Biochemist: The target is the transposase IS110-like N-terminal domain-containing protein from Fervidobacterium thailandense.

Target sequence: MLFVGVDISTTKFDVAVINQQFKFITSKSFPFNSDGFSEFITFLKKFNEPLTIAMEASGSFTLNLFEFLNEHNFNVFILHPSSLFRQKAFHPKIKN

Starting antibody Fv, with heavy (H:) and light (L:) chains each numbered sequentially: VH: EVQLVESGGGLMRPGGSLKLSCAASGFIIGNAHMSWVRQTPEKRLEWVAYISPGGGETYYADTEKGRFTISRDNAKNTLYLQLSSLKIEDTAMYYCVRIKYFFRTFKYWGQGTSVTVSS VL: DIKMTQSPSSMYASLGERVTFTCKASQDVSDILSWFQQRPGKSPKTLIYRAEFLEDGVPSRFSGSGSGQDYSLTISSLEYEDMGVYFCLQLKSAPLTFGGGTKLELK

Backbone model:
């Protein structure tokens, strides 16, 4: 299983791919438009593992991409904004 | 494109107050992890403050706790740092930075605004 | 607090030379480590995030490596524009802490 984190800006979004050991695998940026959404789907299909996609809530920008990914049957979640230091979805607290 | 533009620096006397601004474009600042970083005259970099998306949580460096306040105005897409009870040791270039959460880095830096505290 | 110690504090190197800087953390930072370059008179610029990944637009002559507490930044063949100061930063836990920097000067 791979985790896919999405950081949204007004004209583009940045994608990070992280494994179950929280190791960073790769990243890619896409324009925030229909061509970029299609390119993102193609990029996601290159991975031969189940994907869990997470986006931080950022209003209507987040919702547009969220709905697109849901329509394409990806496992996607919108995270509520949280501090950098209180991570739950992809970064359980590191013990010891 | 993402841009961060700091302003509001200046020459201050010890004990004074100053409010720094960071105008953001290319993203919604209220949905971002933001921080202030300063560079001393000796060129050392020091983390100053952090604010979470939604503004629910703030963190400060121990030496600055109680004297500085990080905040933002989402309507103006602007981050602030209120400096109070200024000391000569607060003399620095102050940078606004955007943290990319999933990348765990300071991905975007402003150009800085200079604060000088002297008698 | 996690203390970040950079070595060397300064160095001179010739064009085309391979140079390596080190950054040691007082505790495990789990690869949540960034490298920044500051050219004379400019703001810091992000080079590397998560210990080894190049930021967009950073030349491939830069590389990062390491794990746990010990990290390195390497320039495979030094160019004139690489002159400046290099900083590491851990972003694993608050307070976020920088190394003291390595000043690189051309000989």
């Amino acid at each position: 299983m791979l985790f896919v984190g999405v950081d949204i800006s007004t004209t583009k979004f940045d994608v990070a791919v992280i494994n179950q050991q929280f190791k960073f695998i790769t990243s890619k940026s896409f324009p925030f438009n229909s061509d970029g959404f299609s390119e993102f789907i193609t990029f996601l299909k290159k991975f031969n593992e189940p994907l869990t996609i997470a986006m931080e809530a950022s209003g209507s920008f987040t919702l547009n991409l969220f709905e697109f990914l849901n329509e394409h049957n990806f496992n996607v979640f919108i995270l509520h904004p949280s501090s950098l230091f209180r991570q739950k979805a992809f970064h359980p607290k590191i013990k010891n | 494109e993402v841009q961060l533009v700091e302003s509001g620096g200046g020459l201050m006397r010890p004990g004074g107050s100053l409010k720094l601004s960071c105008a953001a474009s290319g993203f919604i600042i209220g949905n971002a992890h933001m921080s202030w970083v300063r560079q001393t005259p000796e060129k050392r970099l020091e983390w100053v403050a952090y604010i979470s998306p939604g503004g629910g949580e703030t963190y400060y460096a121990d030496t600055e706790k109680g004297r500085f306040t990080i905040s933002r105005d989402n309507a103006k897409n602007t981050l602030y740092l209120q400096l109070s009870s200024l000391k000569i040791e607060d003399t620095a270039m102050y940078y606004c930075v955007r943290i990319k959460y999933f990348f765990r880095t300071f991905k975007y830096w402003g150009q800085g605004t200079s604060v000088t505290v002297s008698s | 607090d996690i203390k970040m110690t950079q070595s060397p504090s300064s160095m001179y190197a010739s064009l085309g030379e391979r140079v390596t800087f080190t950054c040691k953390a007082s505790q495990d930072v789990s690869d949540i480590l960034s490298w920044f370059q500051q050219r004379p008179g400019k703001s810091p610029k992000t080079l590397i995030y998560r210990a080894e990944f190049l930021e967009d637009g950073v030349p491939s002559r830069f590389s990062g490596s390491g794990s746990g507490q010990d990290y390195s930044l390497t320039i495979s063949s030094l160019e004139y524009e690489d002159m400046g100061v290099y900083f590491c930063l851990q972003l694993k836990s608050a307070p976020l802490t920088f190394g003291g920097g390595t000043k690189l000067e051309l000989k």

Structural biologist: All the structures and binding outcomes here are computational estimates, and none has been measured.

Biochemist: What comes of mutating H:tyrosine 50 to valine and H:tyrosine 108 to glutamate?

Structural biologist: The design ranks far worse. H:Tyr50, in CDR-H2, lies against the target's Ser83, Leu84 and Phe85 and hydrogen-bonds to the Leu84 backbone, while H:Tyr108 hydrogen-bonds to target Lys12. Valine probably cannot fill that space, but the variant has no reliable pose, and either mutation could be responsible.

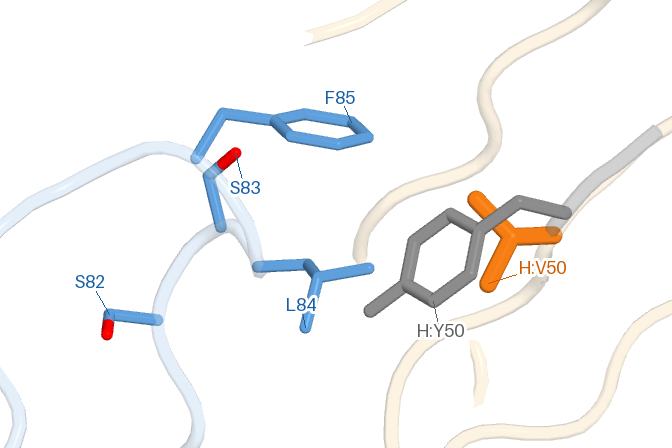
H:tyrosine 50 to valine near target Ser83, Leu84 and Phe85, with the old side chain gray, the new one orange and the target blue. These views use one predicted model apiece and draw its polar contacts as dashes; the discussion ignores those that don't recur across predictions.

Biochemist: And H:isoleucine 99 to leucine with H:tyrosine 101 to glutamate?

Structural biologist: Predicted affinity is lower. Both original CDR-H3 residues touch target Leu84, and H:Tyr101 also contacts Glu56 and hydrogen-bonds to Gln87. A glutamate beside the target's Glu56 might be repelled, though the new pose is too uncertain to tell.

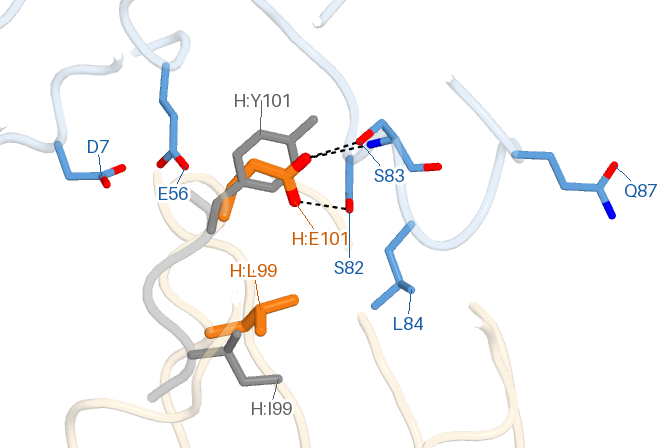
H:isoleucine 99 to leucine and H:tyrosine 101 to glutamate near target Glu56, Leu84 and Gln87.

Biochemist: What about H:glycine 26 to tyrosine and L:phenylalanine 53 to leucine?

Structural biologist: That comes out far behind in the prediction. The H:Gly26 backbone in CDR-H1 hydrogen-bonds to target Thr10, and L:Phe53 in CDR-L2 covers target Phe24 and Ile25. Crowding at the first site or lost aromatic contact at the second could matter, but no dependable pose emerges.

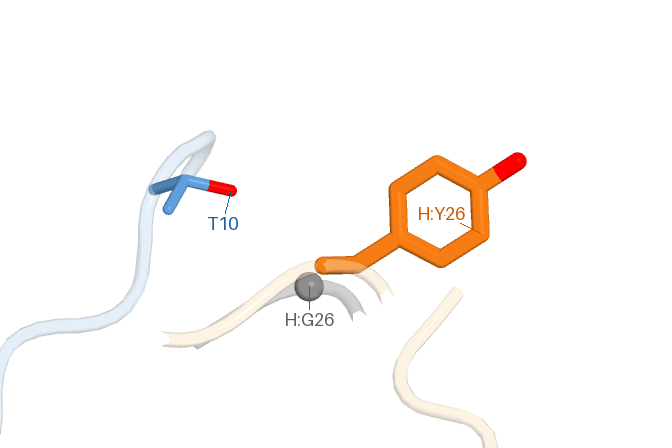
H:glycine 26 to tyrosine beside target Thr10, with the variant laid onto the earlier design's pose.

Biochemist: How does H:tyrosine 50 to phenylalanine fare with H:serine 52 to isoleucine?

Structural biologist: Predicted binding is greatly reduced. Phenylalanine lacks the hydroxyl for bonding to the target's Leu84 backbone, and isoleucine adds bulk where H:Ser52 meets target Ser83. Both are plausible causes, with no trustworthy pose to check them against.

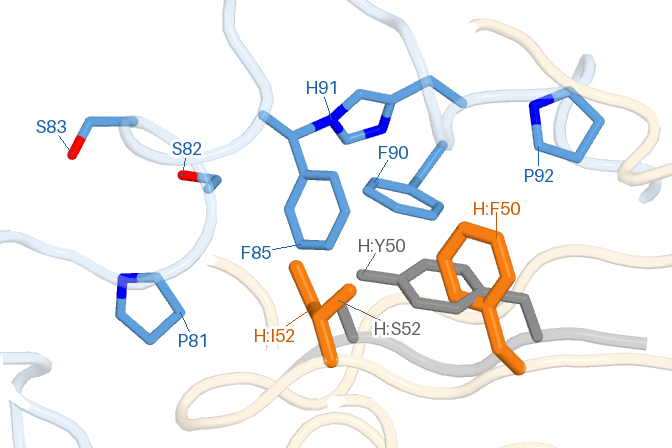
H:tyrosine 50 to phenylalanine and H:serine 52 to isoleucine near target Ser83 and Phe85.

Biochemist: And H:phenylalanine 27 to tryptophan with H:proline 53 to methionine?

Structural biologist: It ranks far worse, so the starting design remains the running best. H:Phe27 only grazes target Ser9 and Thr10, while H:Pro53 rests on target Pro81. Larger side chains may distort these loops, but the variant cannot be placed with confidence.

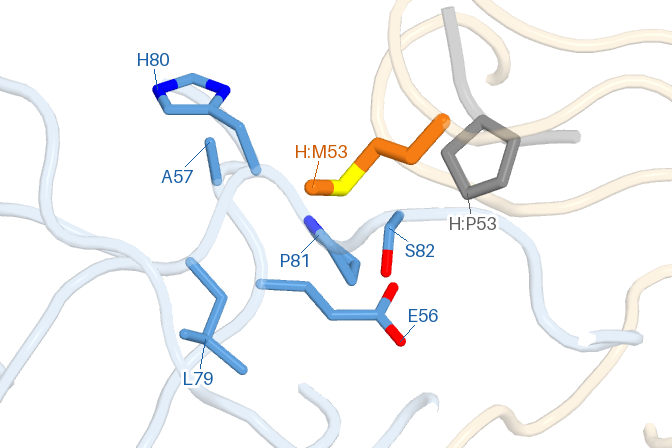
H:proline 53 to methionine near target His80, Pro81 and Ser82.

Biochemist: The next round takes H:lysine 100 to arginine, L:serine 93 to aspartate and L:alanine 94 to glutamate. What happens?

Structural biologist: Predicted binding is essentially unchanged, and they are not kept. H:Arg100 forms salt bridges with target Asp7 and Asp14, where lysine bridged only Asp14. The CDR-L3 positions still border target Phe85. However, the pose shifts, parting H:Gly26 from target Thr10 and H:Ile28 from target Phe61, so gains and losses may cancel.

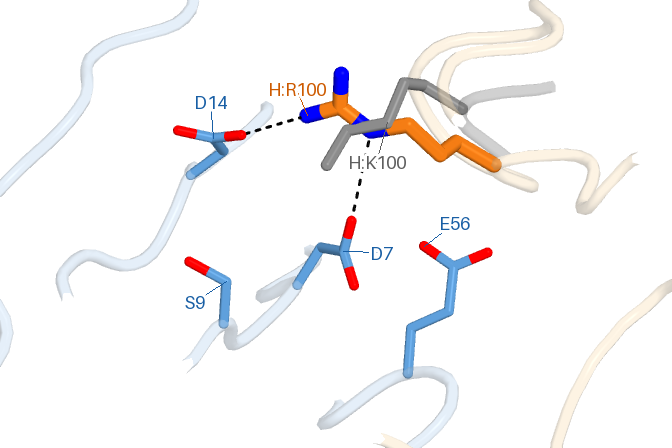
H:lysine 100 to arginine near target Asp7 and Asp14.

Biochemist: What about H:glycine 55 to glutamate and H:tyrosine 101 to lysine?

Structural biologist: This ranks better and becomes the running best. H:Lys101 gives up tyrosine's contact with target Gln87 but still touches Leu84, and it adds a salt bridge to Glu56 and a hydrogen bond to Ser82. Position H:55 has no lasting target contact either way. Charge pairing is therefore the likelier explanation, consistent with the poorer variant carrying glutamate at H:101, although neither mutation is isolated.

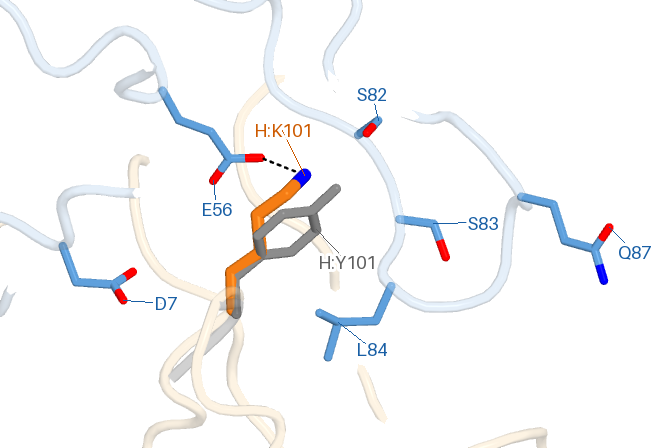
H:tyrosine 101 to lysine near target Glu56, Ser82, Leu84 and Gln87.

Biochemist: From there, how do H:tyrosine 50 to phenylalanine, H:phenylalanine 103 to proline and H:tyrosine 108 to isoleucine do?

Structural biologist: Predicted affinity is much lower, with no credible pose. H:Phe103 normally spreads over the target's strands at Asp14, Val15, Ala16, Phe24 and Ser27. Proline would likely cover less and constrain CDR-H3. The tyrosine hydroxyls that bond to target Leu84 and Lys12 also go, so the cause is ambiguous.

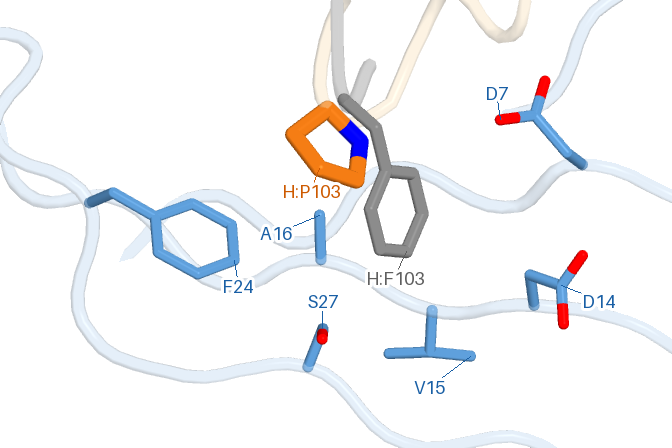
H:phenylalanine 103 to proline near target Asp14, Val15, Ala16, Phe24 and Ser27.

Biochemist: And H:lysine 107 to arginine with L:serine 93 to glutamine?

Structural biologist: It ranks about the same, and the running best stays. H:Arg107 gains a salt bridge to target Asp14 but, like lysine, sits near the positive target Lys12, which may limit the benefit. Position L:93 just brushes target Phe85 with either residue.

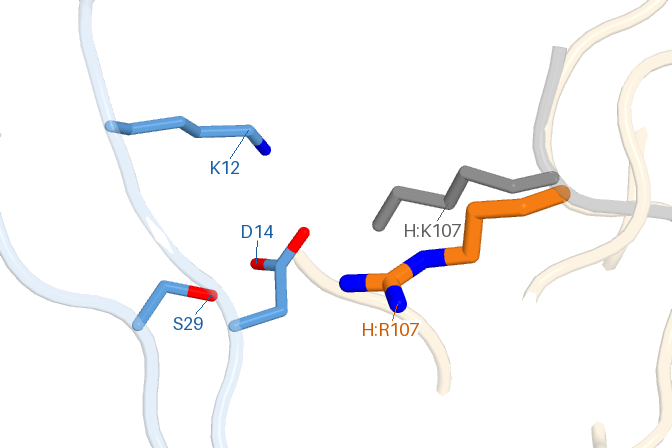
H:lysine 107 to arginine near target Lys12 and Asp14.

Biochemist: What does H:asparagine 31 to aspartate do alongside H:lysine 100 to arginine?

Structural biologist: The pair is expected to enhance affinity and is carried forward. H:Asp31 keeps asparagine's contact with target Ser58 and adds a hydrogen bond, for which a carboxylate is a good acceptor. H:Arg100 retains the salt bridge to target Asp14, while H:Lys107 gains one too, and the H:Lys101 backbone bonds to target Asp7. The gain may be shared, since arginine's earlier, neutral round included other mutations.

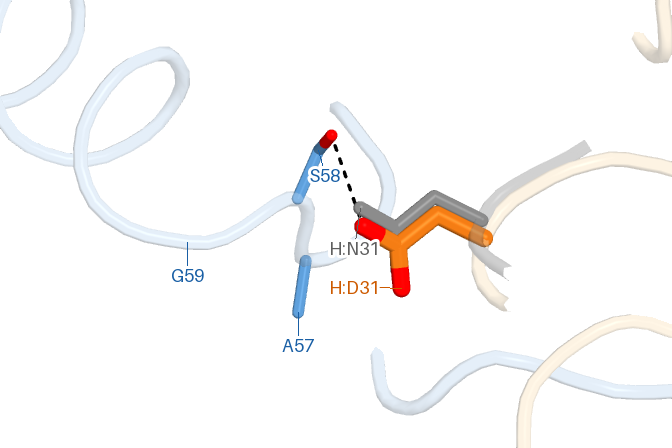
H:asparagine 31 to aspartate near target Ala57, Ser58 and Gly59.

Biochemist: How about H:glutamate 57 to leucine and L:isoleucine 32 to phenylalanine?

Structural biologist: They come out behind in the prediction. H:Glu57 in CDR-H2 contacts target Ser83 and pairs with Arg86, whereas leucine cannot form that salt bridge and hardly reaches Ser83. Neither residue at L:32 engages the target steadily, so the loss at H:57 is the more apparent cause.

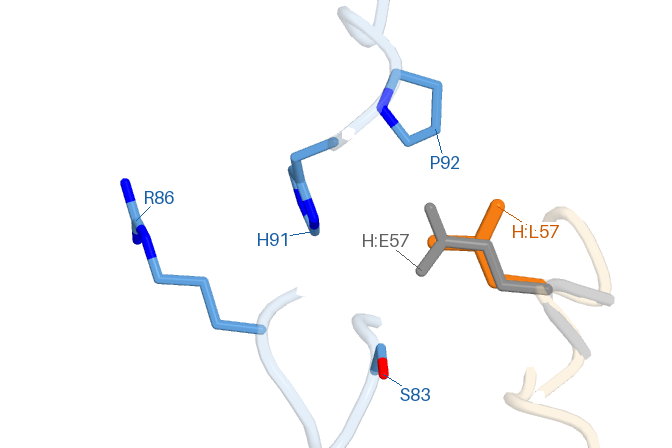
H:glutamate 57 to leucine near target Ser83 and Arg86.

Biochemist: And H:phenylalanine 27 to leucine with L:leucine 96 to proline?

Structural biologist: Predicted binding is improved, giving a new running best. The contacts explain little: H:27 still skims target Thr10, and L:96 still rests against target Phe85. H:Ile28 gains contact with Thr10, while H:Glu57 loses its bridge to target Arg86. A subtle change in loop shape is possible.

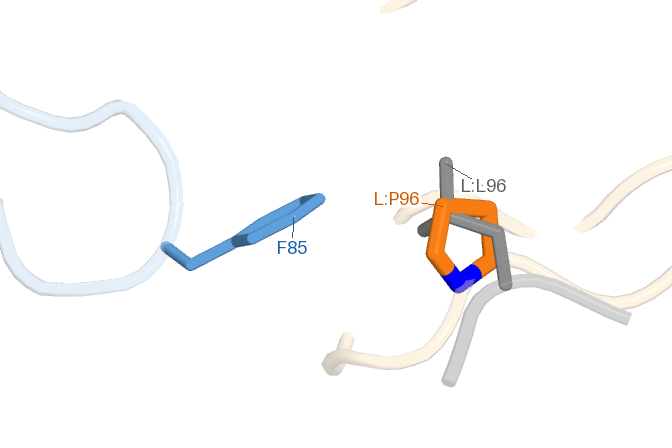
L:leucine 96 to proline beside target Phe85.

Biochemist: What follows from H:isoleucine 29 to valine and H:glycine 54 to serine?

Structural biologist: Predicted affinity is about level, so neither is retained. H:Ser54 meets target Pro81 more fully than glycine, H:29 stays off the target, and the H:Glu57 bridge to target Arg86 returns. Extra contacts do not guarantee a better ranking.

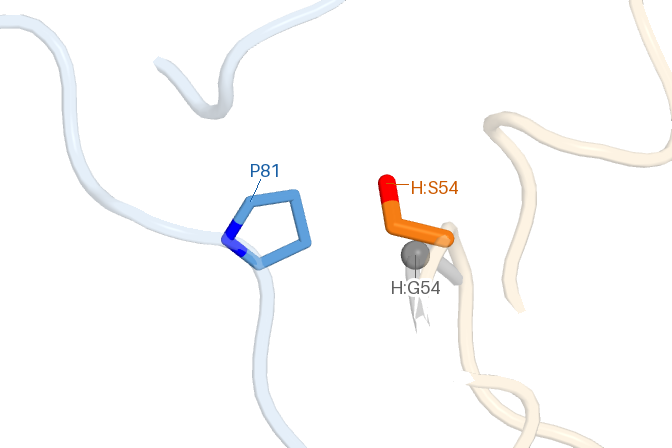
H:glycine 54 to serine beside target Pro81.

Biochemist: What about H:proline 53 to asparagine with H:lysine 101 to tyrosine?

Structural biologist: That ranks worse. H:Asn53 touches target Pro81 as proline did. H:Tyr101 recovers the hydrogen bond to target Gln87 but loses the Glu56 salt bridge, and the binder's backbone bonds to target Asp7 disappear. This supports a preference for lysine, though losing proline's rigidity may contribute.

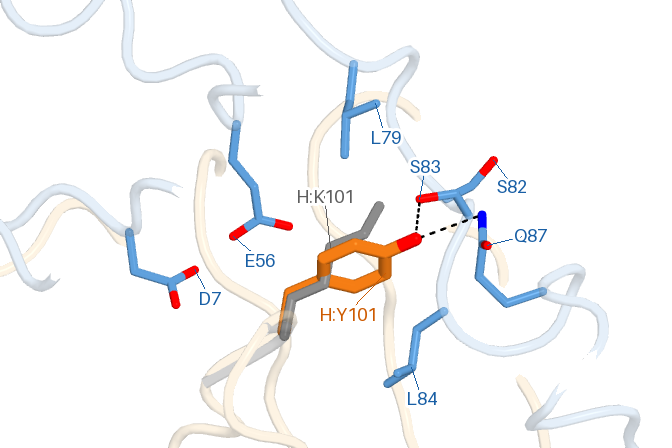
H:lysine 101 to tyrosine near target Asp7, Glu56, Leu84 and Gln87.

Biochemist: And H:glycine 54 to threonine with L:arginine 50 to phenylalanine?

Structural biologist: They are expected to reduce affinity. H:Thr54 makes only glancing contact with target Pro81, like glycine, and L:Phe50 lies on target Phe24, like arginine. A few contacts are even gained elsewhere, so the interface offers no clear explanation.

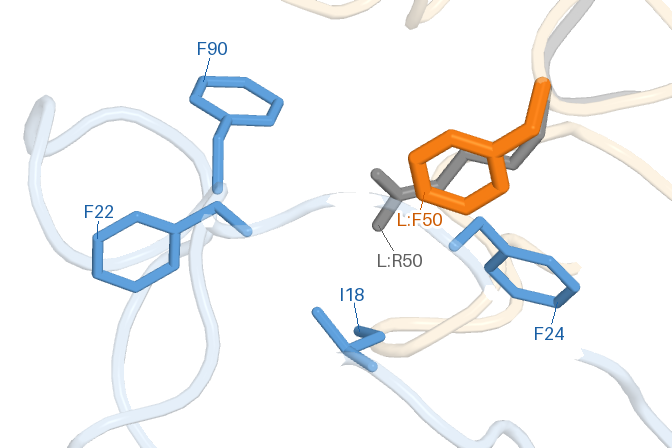
L:arginine 50 to phenylalanine near target Phe22 and Phe24.

Biochemist: How do H:glycine 26 to asparagine, H:arginine 98 to glycine and H:threonine 105 to glutamate fare?

Structural biologist: They come out ahead in the prediction and join the running best. H:Asn26 keeps one of glycine's backbone bonds to target Thr10 and adds contact with Thr11, so a modest polar side chain appears to fit. H:Gly98 gives up arginine's hydrogen bonds to target Ile8 and Ser9, while H:105 remains out of steady contact. H:Arg104 gains a bond to the target's Leu84 backbone. Less positive charge in CDR-H3 might help, but no single mutation can take the credit.

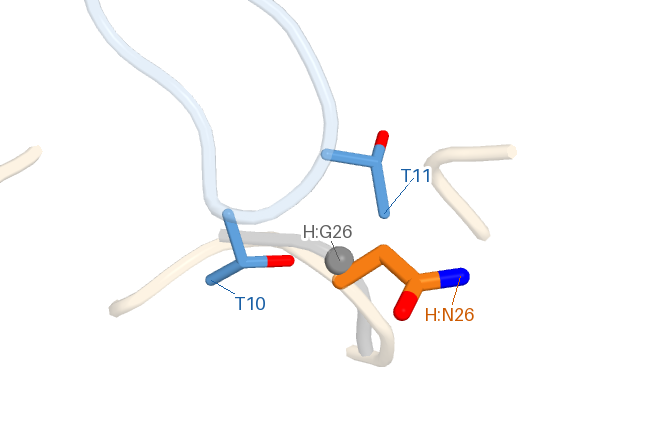
H:glycine 26 to asparagine near target Thr10 and Thr11.

Biochemist: And L:arginine 50 to tyrosine with L:phenylalanine 53 to methionine?

Structural biologist: Predicted affinity is lower, and both are dropped. Both positions still touch target Phe24, but methionine loses phenylalanine's contact with Ile25. Each variant with an aromatic ring at L:50 ranks worse, perhaps because arginine stacks better on Phe24, though both carry a second mutation.

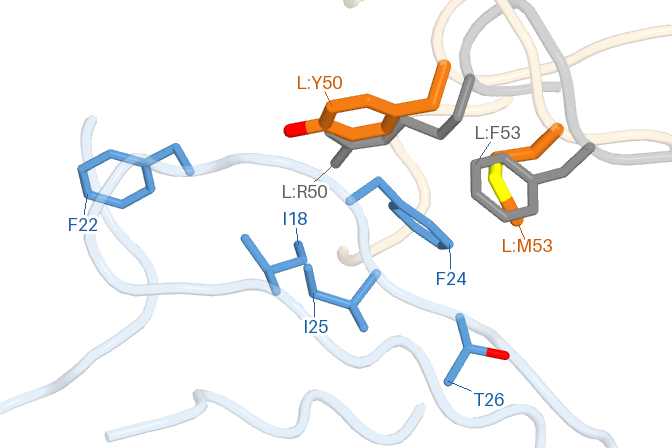
L:arginine 50 to tyrosine and L:phenylalanine 53 to methionine near target Phe24 and Ile25.

Biochemist: Which design is best overall?

Structural biologist: The one carrying H:Asn26, H:Leu27, H:Asp31, H:Glu55, H:Gly98, H:Arg100, H:Lys101, H:Glu105 and L:Pro96. It ranks far better than the start, with a confidently predicted interface.

Its sequence is: VH: EVQLVESGGGLMRPGGSLKLSCAASNLIIGDAHMSWVRQTPEKRLEWVAYISPGEGETYYADTEKGRFTISRDNAKNTLYLQLSSLKIEDTAMYYCVGIRKFFREFKYWGQGTSVTVSS VL: DIKMTQSPSSMYASLGERVTFTCKASQDVSDILSWFQQRPGKSPKTLIYRAEFLEDGVPSRFSGSGSGQDYSLTISSLEYEDMGVYFCLQLKSAPPTFGGGTKLELK

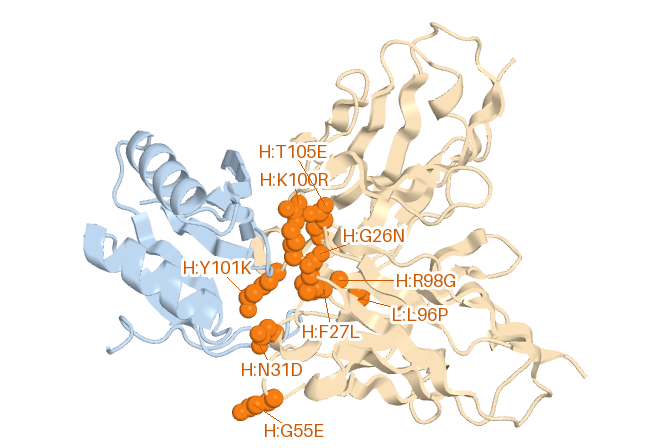
The whole final complex, with the target pale blue, the binder pale orange and side chains that differ from the start as orange spheres.

Biochemist: So what does this target want from a binder?

Structural biologist: The predictions favor positive side chains facing its acidic residues: lysine at H:101 for Glu56, and arginine or lysine at H:100 for Asp14. Beside them, H:Phe102 and H:Phe103 lay aromatic rings on the target's strands. The target loop from Pro81 to Arg86 is held by H:Pro53, a small H:Ser52, H:Tyr50 with its hydroxyl, and an acidic H:Glu57, with L:Pro96 against Phe85. Target Phe24 suits L:Arg50 and the aromatic L:Tyr49 and L:Phe53, while Ser58 and Thr10 suit compact polar partners at H:31 and H:26.

The predictions argue against replacing H:Tyr50, H:Pro53, H:Phe103, H:Tyr108 or L:Phe53, and against glutamate at H:101, leucine at H:57, bulkier rings at H:26 or H:27, and aromatics at L:50. Because every round combines mutations, these preferences for individual positions remain inferences.